Interviewer: An exposed methionine sits on a helix of our target, a LuxR family transcriptional regulator from Paracoccaceae, where a nanobody's binding loops converge.

The target sequence: MTKRLEEVWETLQSSRTLEDVQTVAEQIRDFFDLQHVVYHVVGSSGREYGAFTYDMEWVQRYKEEEYVRIDPVITESLRRFHPLNWKSLDWSSKAAREFYREAVSQGVGQQGMSVPIRGVGGQLALFSVTSGVNDDKWEDFLREHSGDLLLASNYMHQRVSEIMDDDESVQGVMLSPRERDVLSLLASGRSRAEAAERLKISEHTFRVYVDAARHKLGAMNTTHAVAKALANGLIVP

The starting nanobody: QLQLVESGGGLVQAGGSMRLSCAASRNIINYLAGWHRQAPGKQRELVAKIFRTQTYYADSVKGRFTISRDNTKNTVYLQMNSLKVEDTAVYYCAAFDSFLLDEYWGQGTQVTVSS

The predicted pose of the binder on its target:
């Protein structure tokens, strides 16, 4: 048992592609005898990735109908940082009840637990597991396995983050101290003139640092550069 | 950027058959691929989808249309048999990336069924 789980972790750590991560999600599902395992993240650039054991038609429908707007798992995940047992969520609205019935009919499972994961810059990742067992068996399952599933969620998030970073040309962007300073002061809401004064440089020099940072970040304008720097954890306001 | 190019449309008599092809610019084995159609004055509607070996059909075409794929050619097919005048539409190929959740559409091919 413990040795087999360690093999799953080793496989995840050696994953080099998104398809490899999908395979690991399937291995986790099978190891724990779960109905589904799902990992989903929206990156700072707005790019998203998912590893889904759900029927892909359901995944497409979920996105097409924008169920993210009414799904209680999502709305609670925006407020909480601890694992969420689906049965403890507020399913009382008509929209949420109809969504739940449709999800179950599509084979999602009646039980679920989701782990919200906050990435650098406010990314939201969600690791979810589902099952068709009754409430008592689900509660026993979570008591026994939630720690391992929490580890799985963090390992998966770390691995996906590394894969996605390797795929981007902005990998390892290094802002100079002054480039960080100018973007940080702008992010705090200061005008260019005020920020330049605080750094004891001219506005011309300030603009040079902003432009350099913008080019390093591949940003279209100053606002975009500040957003990218914050989202990627390159600056703190 | 995935590119999709439909071919095989045209004019056909009712009761006839036609095969549409959708050539993808890269491997789409991990995409949910499908065909949709839009008749004049109507909303676009699903015709068929395929993911790996699993297929889905709209009720209006079930038994008459068959979706298939050839992954070595990066191509998705729609075999349309027993065509009816109401099958007249522009047919669009679509592909949904199962990992990145991006959706791509072709420009469409006209199918006209005459009585």
């Amino acid at each position: 048992m413990t040795k087999r789980l360690e093999e799953v972790w080793e496989t995840l750590q050696s994953s080099r592609t998104l398809e490899d991560v999908q395979t690991v999600a399937e291995q986790i599902r099978d190891f724990f005898d779960l109905q589904h395992v799902v990992y989903h993240v929206v990156g700072s650039s707005g790019r998203e990735y998912g590893a889904f054991t759900y029927d892909m038609e359901w995944v497409q429908r979920y996105k097409e109908e924008e169920y993210v707007r009414i799904d209680p798992v999502i709305t609670e995940s925006l407020r909480r940082f601890h694992p969420l047992n689906w049965k403890s969520l507020d399913w009382s609205s008509k929209a949420a009840r109809e969504f739940y019935r449709e999800a179950v009919s599509q084979g999602v499972g009646q039980q679920g637990m989701s782990v919200p994961i906050r990435g650098v810059g406010g990314q939201l990742a969600l690791f979810s597991v589902t099952s068709g067992v009754n409430d008592d068996k689900w509660e026993d399952f979570l008591r026994e396995h939630s720690g391992d599933l929490l580890l799985a969620s963090n390992y998966m998030h770390q691995r996906v983050s590394e894969i996605m970073d390797d795929d981007e040309s902005v990998q390892g962007v290094m802002l100079s101290p002054r480039e960080r300073d100018v973007l940080s002061l702008l992010a705090s809401g200061r005008s260019r003139a005020e920020a330049a004064e605080r750094l004891k440089i001219s506005e011309h020099t300030f603009r040079v640092y902003v432009d350099a940072a913008r080019h390093k970040l591949g940003a279209m304008n100053t606002t975009h550069a500040v957003a990218k720097a914050l989202a990627n954890g390159l600056i703190v306001p | 950027q995935l590119q999709l190019v439909e071919s095989g449309g045209g004019l056909v008599q009712a009761g006839g058959s036609m095969r549409l092809s959708c050539a993808a610019s890269r491997n789409i084995i991990n995409y949910l691929a499908g065909w949709h159609r839009q008749a004049p004055g109507k909303q676009r509607e699903l015709v068929a989808k395929i993911f790996r070996t699993q297929t889905y059909y709209a009720d209006s075409v079930k038994g008459r249309f068959t979706i298939s794929r050839d992954n070595t050619k990066n191509t998705v097919y729609l075999q349309m048999n027993s065509l009816k005048v109401e099958d007249t539409a522009v047919y669009y190929c679509a592909a949904f990336d199962s990992f990145l959740l991006d959706e791509y559409w072709g420009q469409g091919t006209q199918v006209t069924v005459s009585s």

What kind of evidence are we discussing?

Designer: Structures and outcomes alike are computed, with nothing measured. Numbering runs sequentially along each chain and follows no antibody scheme. Each variant is built on, and compared with, the best design so far, the incumbent.

Interviewer: In the binder's CDR2, Phe51 rests against that methionine, target Met56. What does tyrosine in place of Phe51 do?

Designer: The modelled interface deteriorates sharply, leaving no reliable pose. The added hydroxyl may be hard to accommodate in a greasy contact.

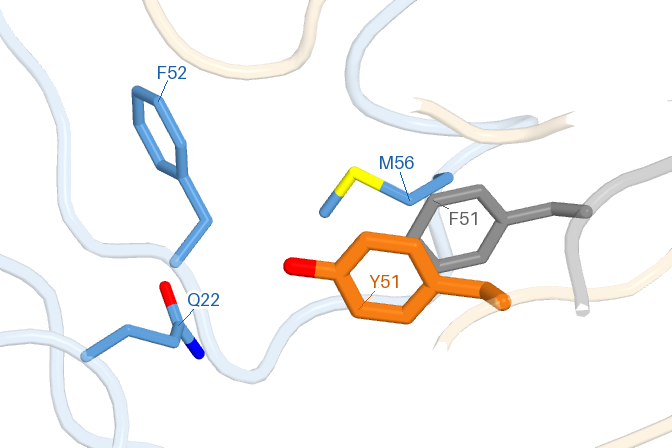
Tyrosine (orange) in place of Phe51 (gray), with target Gln22, Phe52 and Met56 in blue. Each close-up shows one of several predicted models, with close polar atoms joined by dashes; a bond that most other predictions lack is treated as absent in the text.

Interviewer: The binder's Leu100, in CDR3, only grazes target Leu18, Arg47, Glu48 and Tyr49. What about aspartate there?

Designer: The modelled interface deteriorates badly, and the binder's placement becomes uncertain. Despite the nearby arginine, a short acid probably suits neither target Leu18 nor Glu48.

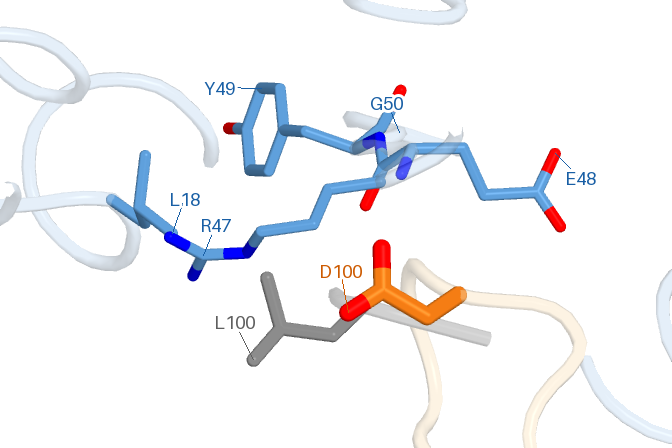
Aspartate in place of Leu100, overlaid on the incumbent's pose beside target Leu18, Arg47, Glu48 and Tyr49.

Interviewer: Next door, binder Leu101 lies against target Glu48, Phe52 and Lys63, with a backbone hydrogen bond to that lysine. Arginine in place of Leu101?

Designer: There is a large deterioration in the modelled interface, with no dependable pose. A long cation likely fits poorly between the target's aromatic ring and lysine.

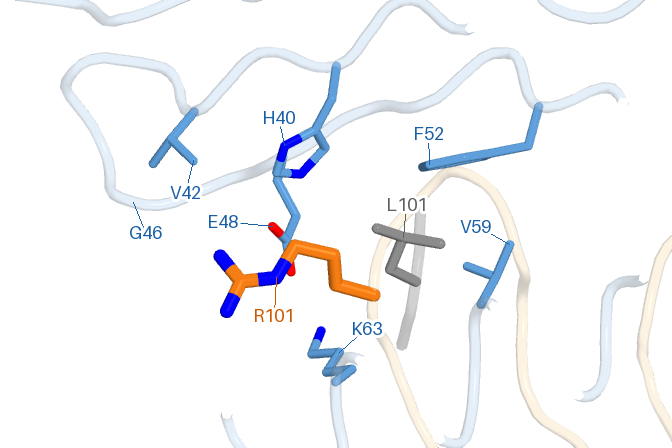
Arginine in place of Leu101, overlaid on the incumbent's pose near target Glu48, Phe52, Val59 and Lys63.

Interviewer: And the opposite charge against those same residues, aspartate in place of Leu101?

Designer: Again the modelled interface deteriorates severely, and no clear pose emerges. With both charges failing, this spot appears to need a hydrocarbon.

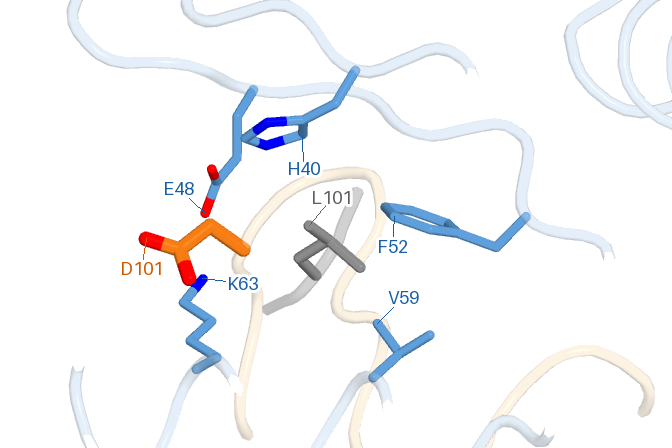
Aspartate in place of Leu101, overlaid on the incumbent's pose near target Glu48, Phe52 and Lys63.

Interviewer: What about tyrosine in place of the binder's lightly touching Leu100?

Designer: The modelled interface improves, making this the incumbent. Tyr100 settles against target Leu18, Arg47 and Tyr49, its broad ring presumably covering a surface that leucine only skims.

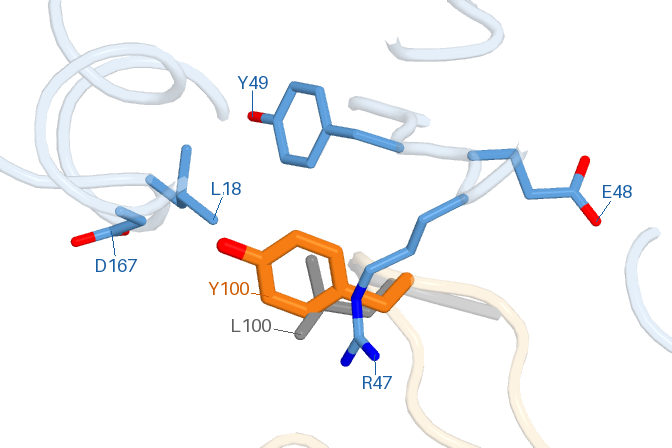
Tyrosine in place of Leu100, with target Leu18, Arg47 and Tyr49.

Interviewer: In CDR1, binder Ala33 makes no consistent contact with the target. Methionine in its place?

Designer: That improves the modelled interface, so Met33 joins Tyr100 in the incumbent. It has no consistent target contact either, and binder Phe99 loses touch with target Tyr49. The contacts don't explain the gain.

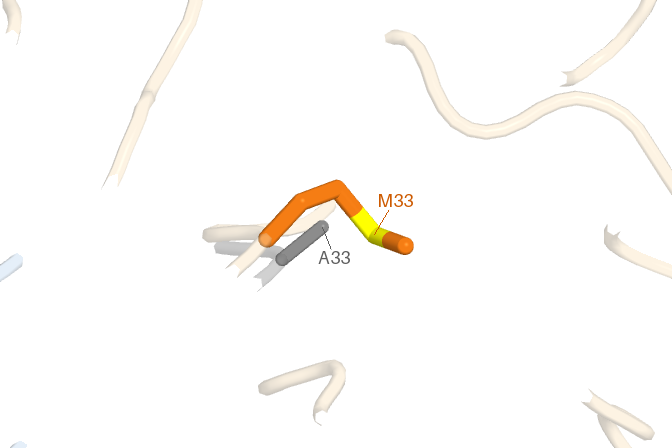
Methionine in place of Ala33, with no target residue near enough to draw.

Interviewer: Binder Tyr100 now meets target Leu18, Arg47, Tyr49 and Met164. How does alanine in place of Tyr100 fare?

Designer: The modelled interface deteriorates greatly, without a trustworthy pose. A methyl group probably cannot span that patch.

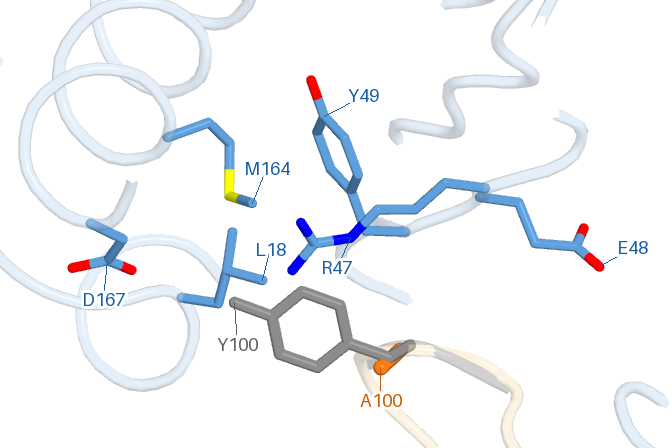
Alanine in place of Tyr100, overlaid on the incumbent's pose beside target Leu18, Arg47, Tyr49 and Met164.

Interviewer: Binder Leu101 currently nestles among target Glu48, Phe52, Val59 and Lys63. Suppose tryptophan takes its place?

Designer: A steep deterioration of the modelled interface follows, and the pose is unresolved. Hydrophobicity alone seems insufficient, as the double ring may be too bulky here.

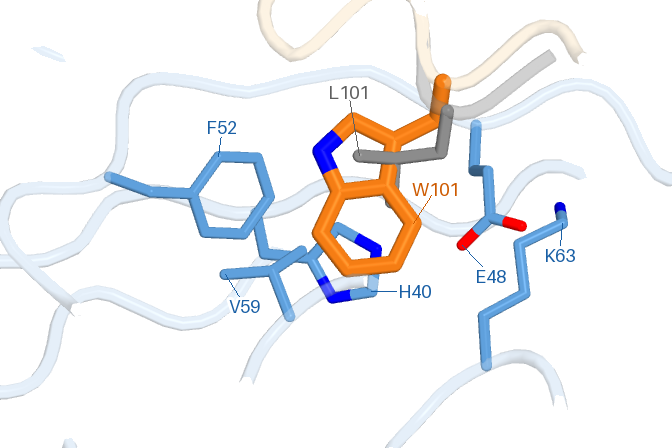
Tryptophan in place of Leu101, overlaid on the incumbent's pose near target Glu48, Phe52, Val59 and Lys63.

Interviewer: In CDR3, binder Phe99 contacts target Leu18, Glu19 and Gln22, and hydrogen-bonds backbone to backbone with target Gly50. Tryptophan in place of Phe99?

Designer: The modelled interface deteriorates, though less drastically. Trp99 keeps the backbone bond and the Leu18 and Glu19 contacts but loses Gln22, while binder Lys49 loses a salt bridge to target Glu57. The larger ring may shift how the binder sits.

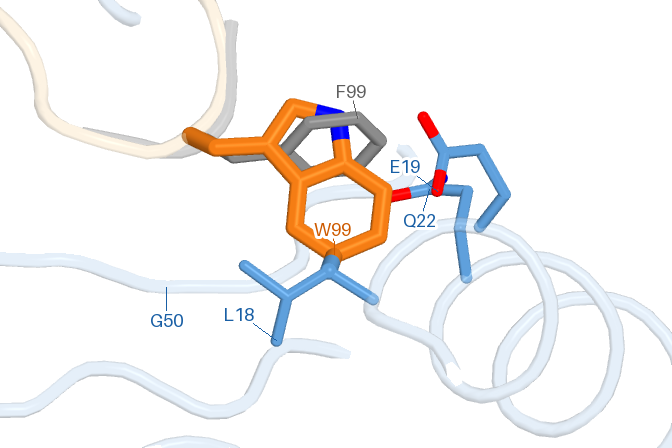
Tryptophan in place of Phe99, with target Leu18, Glu19, Gln22 and Gly50.

Interviewer: What of proline in place of Tyr100, the binder's ring lying against target Leu18, Arg47, Tyr49 and Met164?

Designer: The modelled interface deteriorates heavily, with no settled pose. Proline removes the aromatic surface and could also distort the neighbouring backbone.

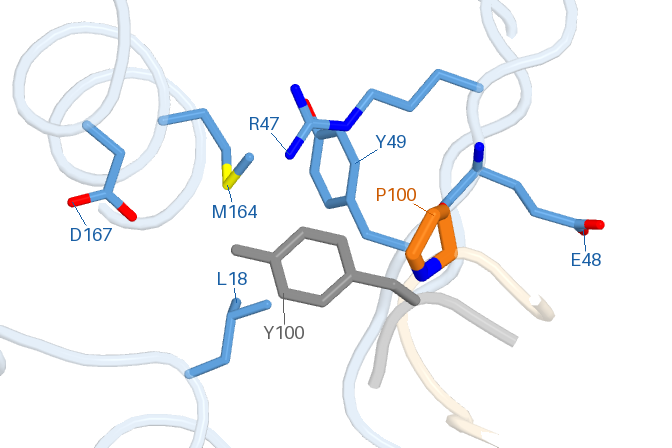
Proline in place of Tyr100, overlaid on the incumbent's pose beside target Leu18, Arg47, Tyr49 and Met164.

Interviewer: Binder Leu32, in CDR1, leans on target Met56 and Gln60. Glutamate in place of Leu32?

Designer: Here the modelled interface deteriorates sharply, and the binder cannot be placed reliably. An acid is probably unwelcome against the methionine and close to target Glu57.

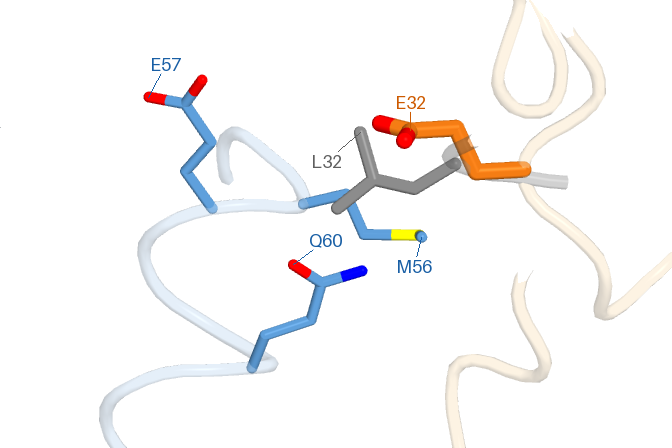
Glutamate in place of Leu32, with target Met56, Glu57 and Gln60.

Interviewer: Back at the patch around target Leu18, serine in place of Tyr100 keeps a hydroxyl. What happens?

Designer: The modelled interface deteriorates by a wide margin, leaving the pose in doubt. A hydroxyl without the ring apparently offers too little.

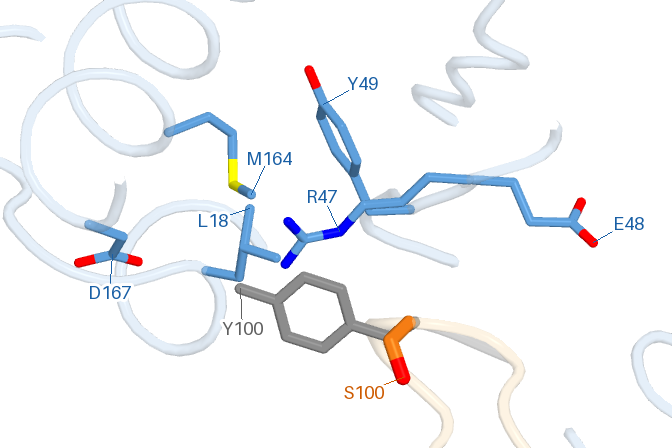
Serine in place of Tyr100, overlaid on the incumbent's pose beside target Leu18, Arg47, Tyr49 and Met164.

Interviewer: And asparagine in place of Tyr100, facing the same patch?

Designer: It too brings a large deterioration in the modelled interface and no credible pose. Asparagine is about the size of leucine, which holds a pose here, so nonpolar surface seems to matter alongside reach.

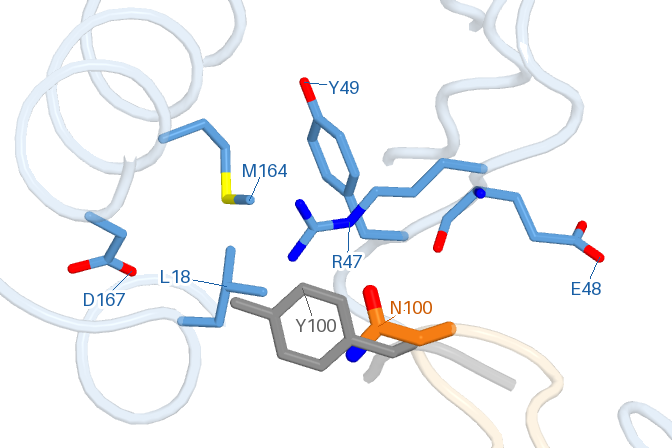
Asparagine in place of Tyr100, overlaid on the incumbent's pose beside target Leu18, Arg47, Tyr49 and Met164.

Interviewer: How about phenylalanine in place of binder Leu32, against target Met56 and Gln60?

Designer: The modelled interface deteriorates severely, and no firm pose remains. Taken with the glutamate result, this suggests that leucine's shape matters as well as its greasiness.

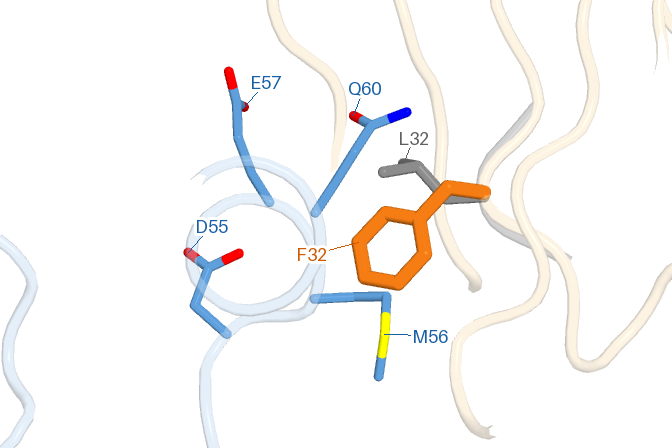
Phenylalanine in place of Leu32, with target Asp55, Met56, Glu57 and Gln60.

Interviewer: The binder's Tyr56, in CDR2, hydrogen-bonds to target Asp55 and lies against Glu57. Alanine in place of Tyr56?

Designer: With that replacement the modelled interface deteriorates greatly. Ala56 scarcely reaches target Glu57, and binder Lys49 trades its salt bridge with that residue for simple packing. Target Tyr49 loses binder Tyr100 and regains Phe99, while binder Leu101 leaves target Val59. A long, polar-tipped side chain at this acidic edge may steady the whole arrangement.

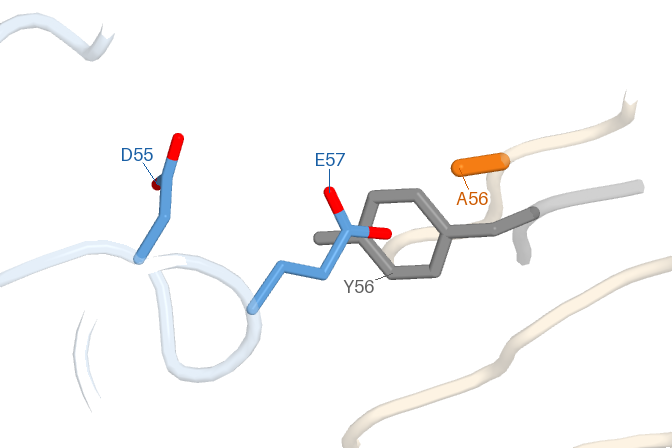
Alanine in place of Tyr56, with target Asp55 and Glu57.

Interviewer: And arginine in place of Tyr56, beside those same target acids?

Designer: The modelled interface improves, and Arg56 enters the incumbent. The Asp55 hydrogen bond goes, but arginine lies along target Glu57 and forms a salt bridge with it. Binder Leu32 and Lys49 also gain packing against Glu57. Reach combined with complementary charge is the likely reason.

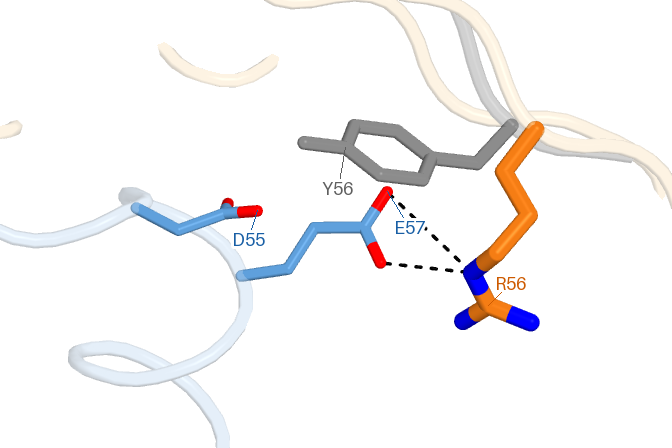
Arginine in place of Tyr56, with target Asp55 and Glu57.

Interviewer: Binder Phe96, in CDR3, covers target Met56, Val59 and Gln60. Leucine in place of Phe96?

Designer: The modelled interface deteriorates steeply. Leu96 retains only Gln60, although binder Phe99 regains target Tyr49. The smaller side chain probably leaves the helix's hydrophobic face poorly covered.

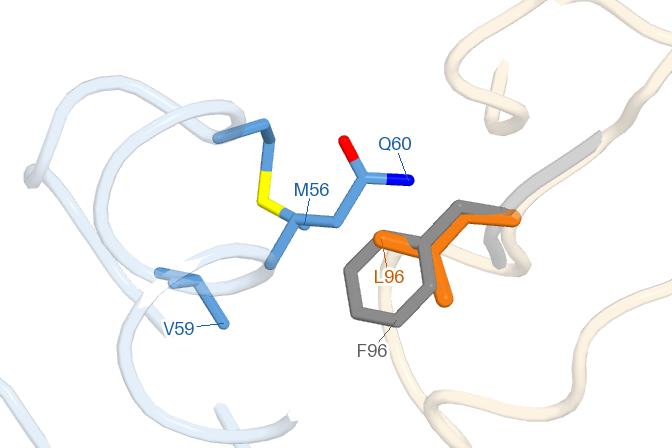
Leucine in place of Phe96, with target Met56, Val59 and Gln60.

Interviewer: Which design comes out best overall?

Designer: The one with methionine in place of Ala33, arginine in place of Tyr56 and tyrosine in place of Leu100. Its modelled interface is confidently predicted and greatly improved over the start.

Its sequence: QLQLVESGGGLVQAGGSMRLSCAASRNIINYLMGWHRQAPGKQRELVAKIFRTQTRYADSVKGRFTISRDNTKNTVYLQMNSLKVEDTAVYYCAAFDSFYLDEYWGQGTQVTVSS

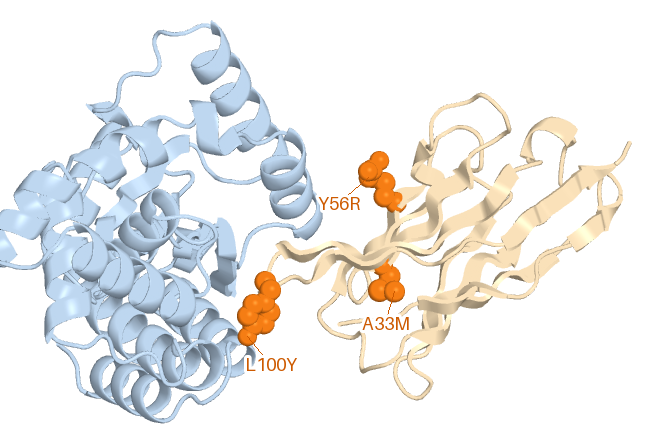
The whole final complex, with the target pale blue, the binder pale orange and side chains that differ from the start as orange spheres.

Interviewer: So what does this target want from a binder?

Designer: The predictions favor closely fitted hydrophobic cover for target Met56, supplied by binder Leu32, Phe51 and Phe96, with Ser98 alongside. In CDR3 they favor phenylalanine at 99, its backbone bonded to target Gly50, a broad tyrosine at 100 over target Leu18, Arg47, Tyr49 and Met164, and leucine at 101 against target Phe52 and Val59.

At the polar edge, they favor binder Arg56 paired with target Glu57, while binder Lys49 hydrogen-bonds to target Gln60. Methionine is also preferred at binder position 33, for reasons that remain unclear.

They argue against charge at binder position 101, an acid at 32, a hydroxyl on the ring at 51, larger aromatics at 32, 99 or 101, and smaller side chains at 56, 96 or 100.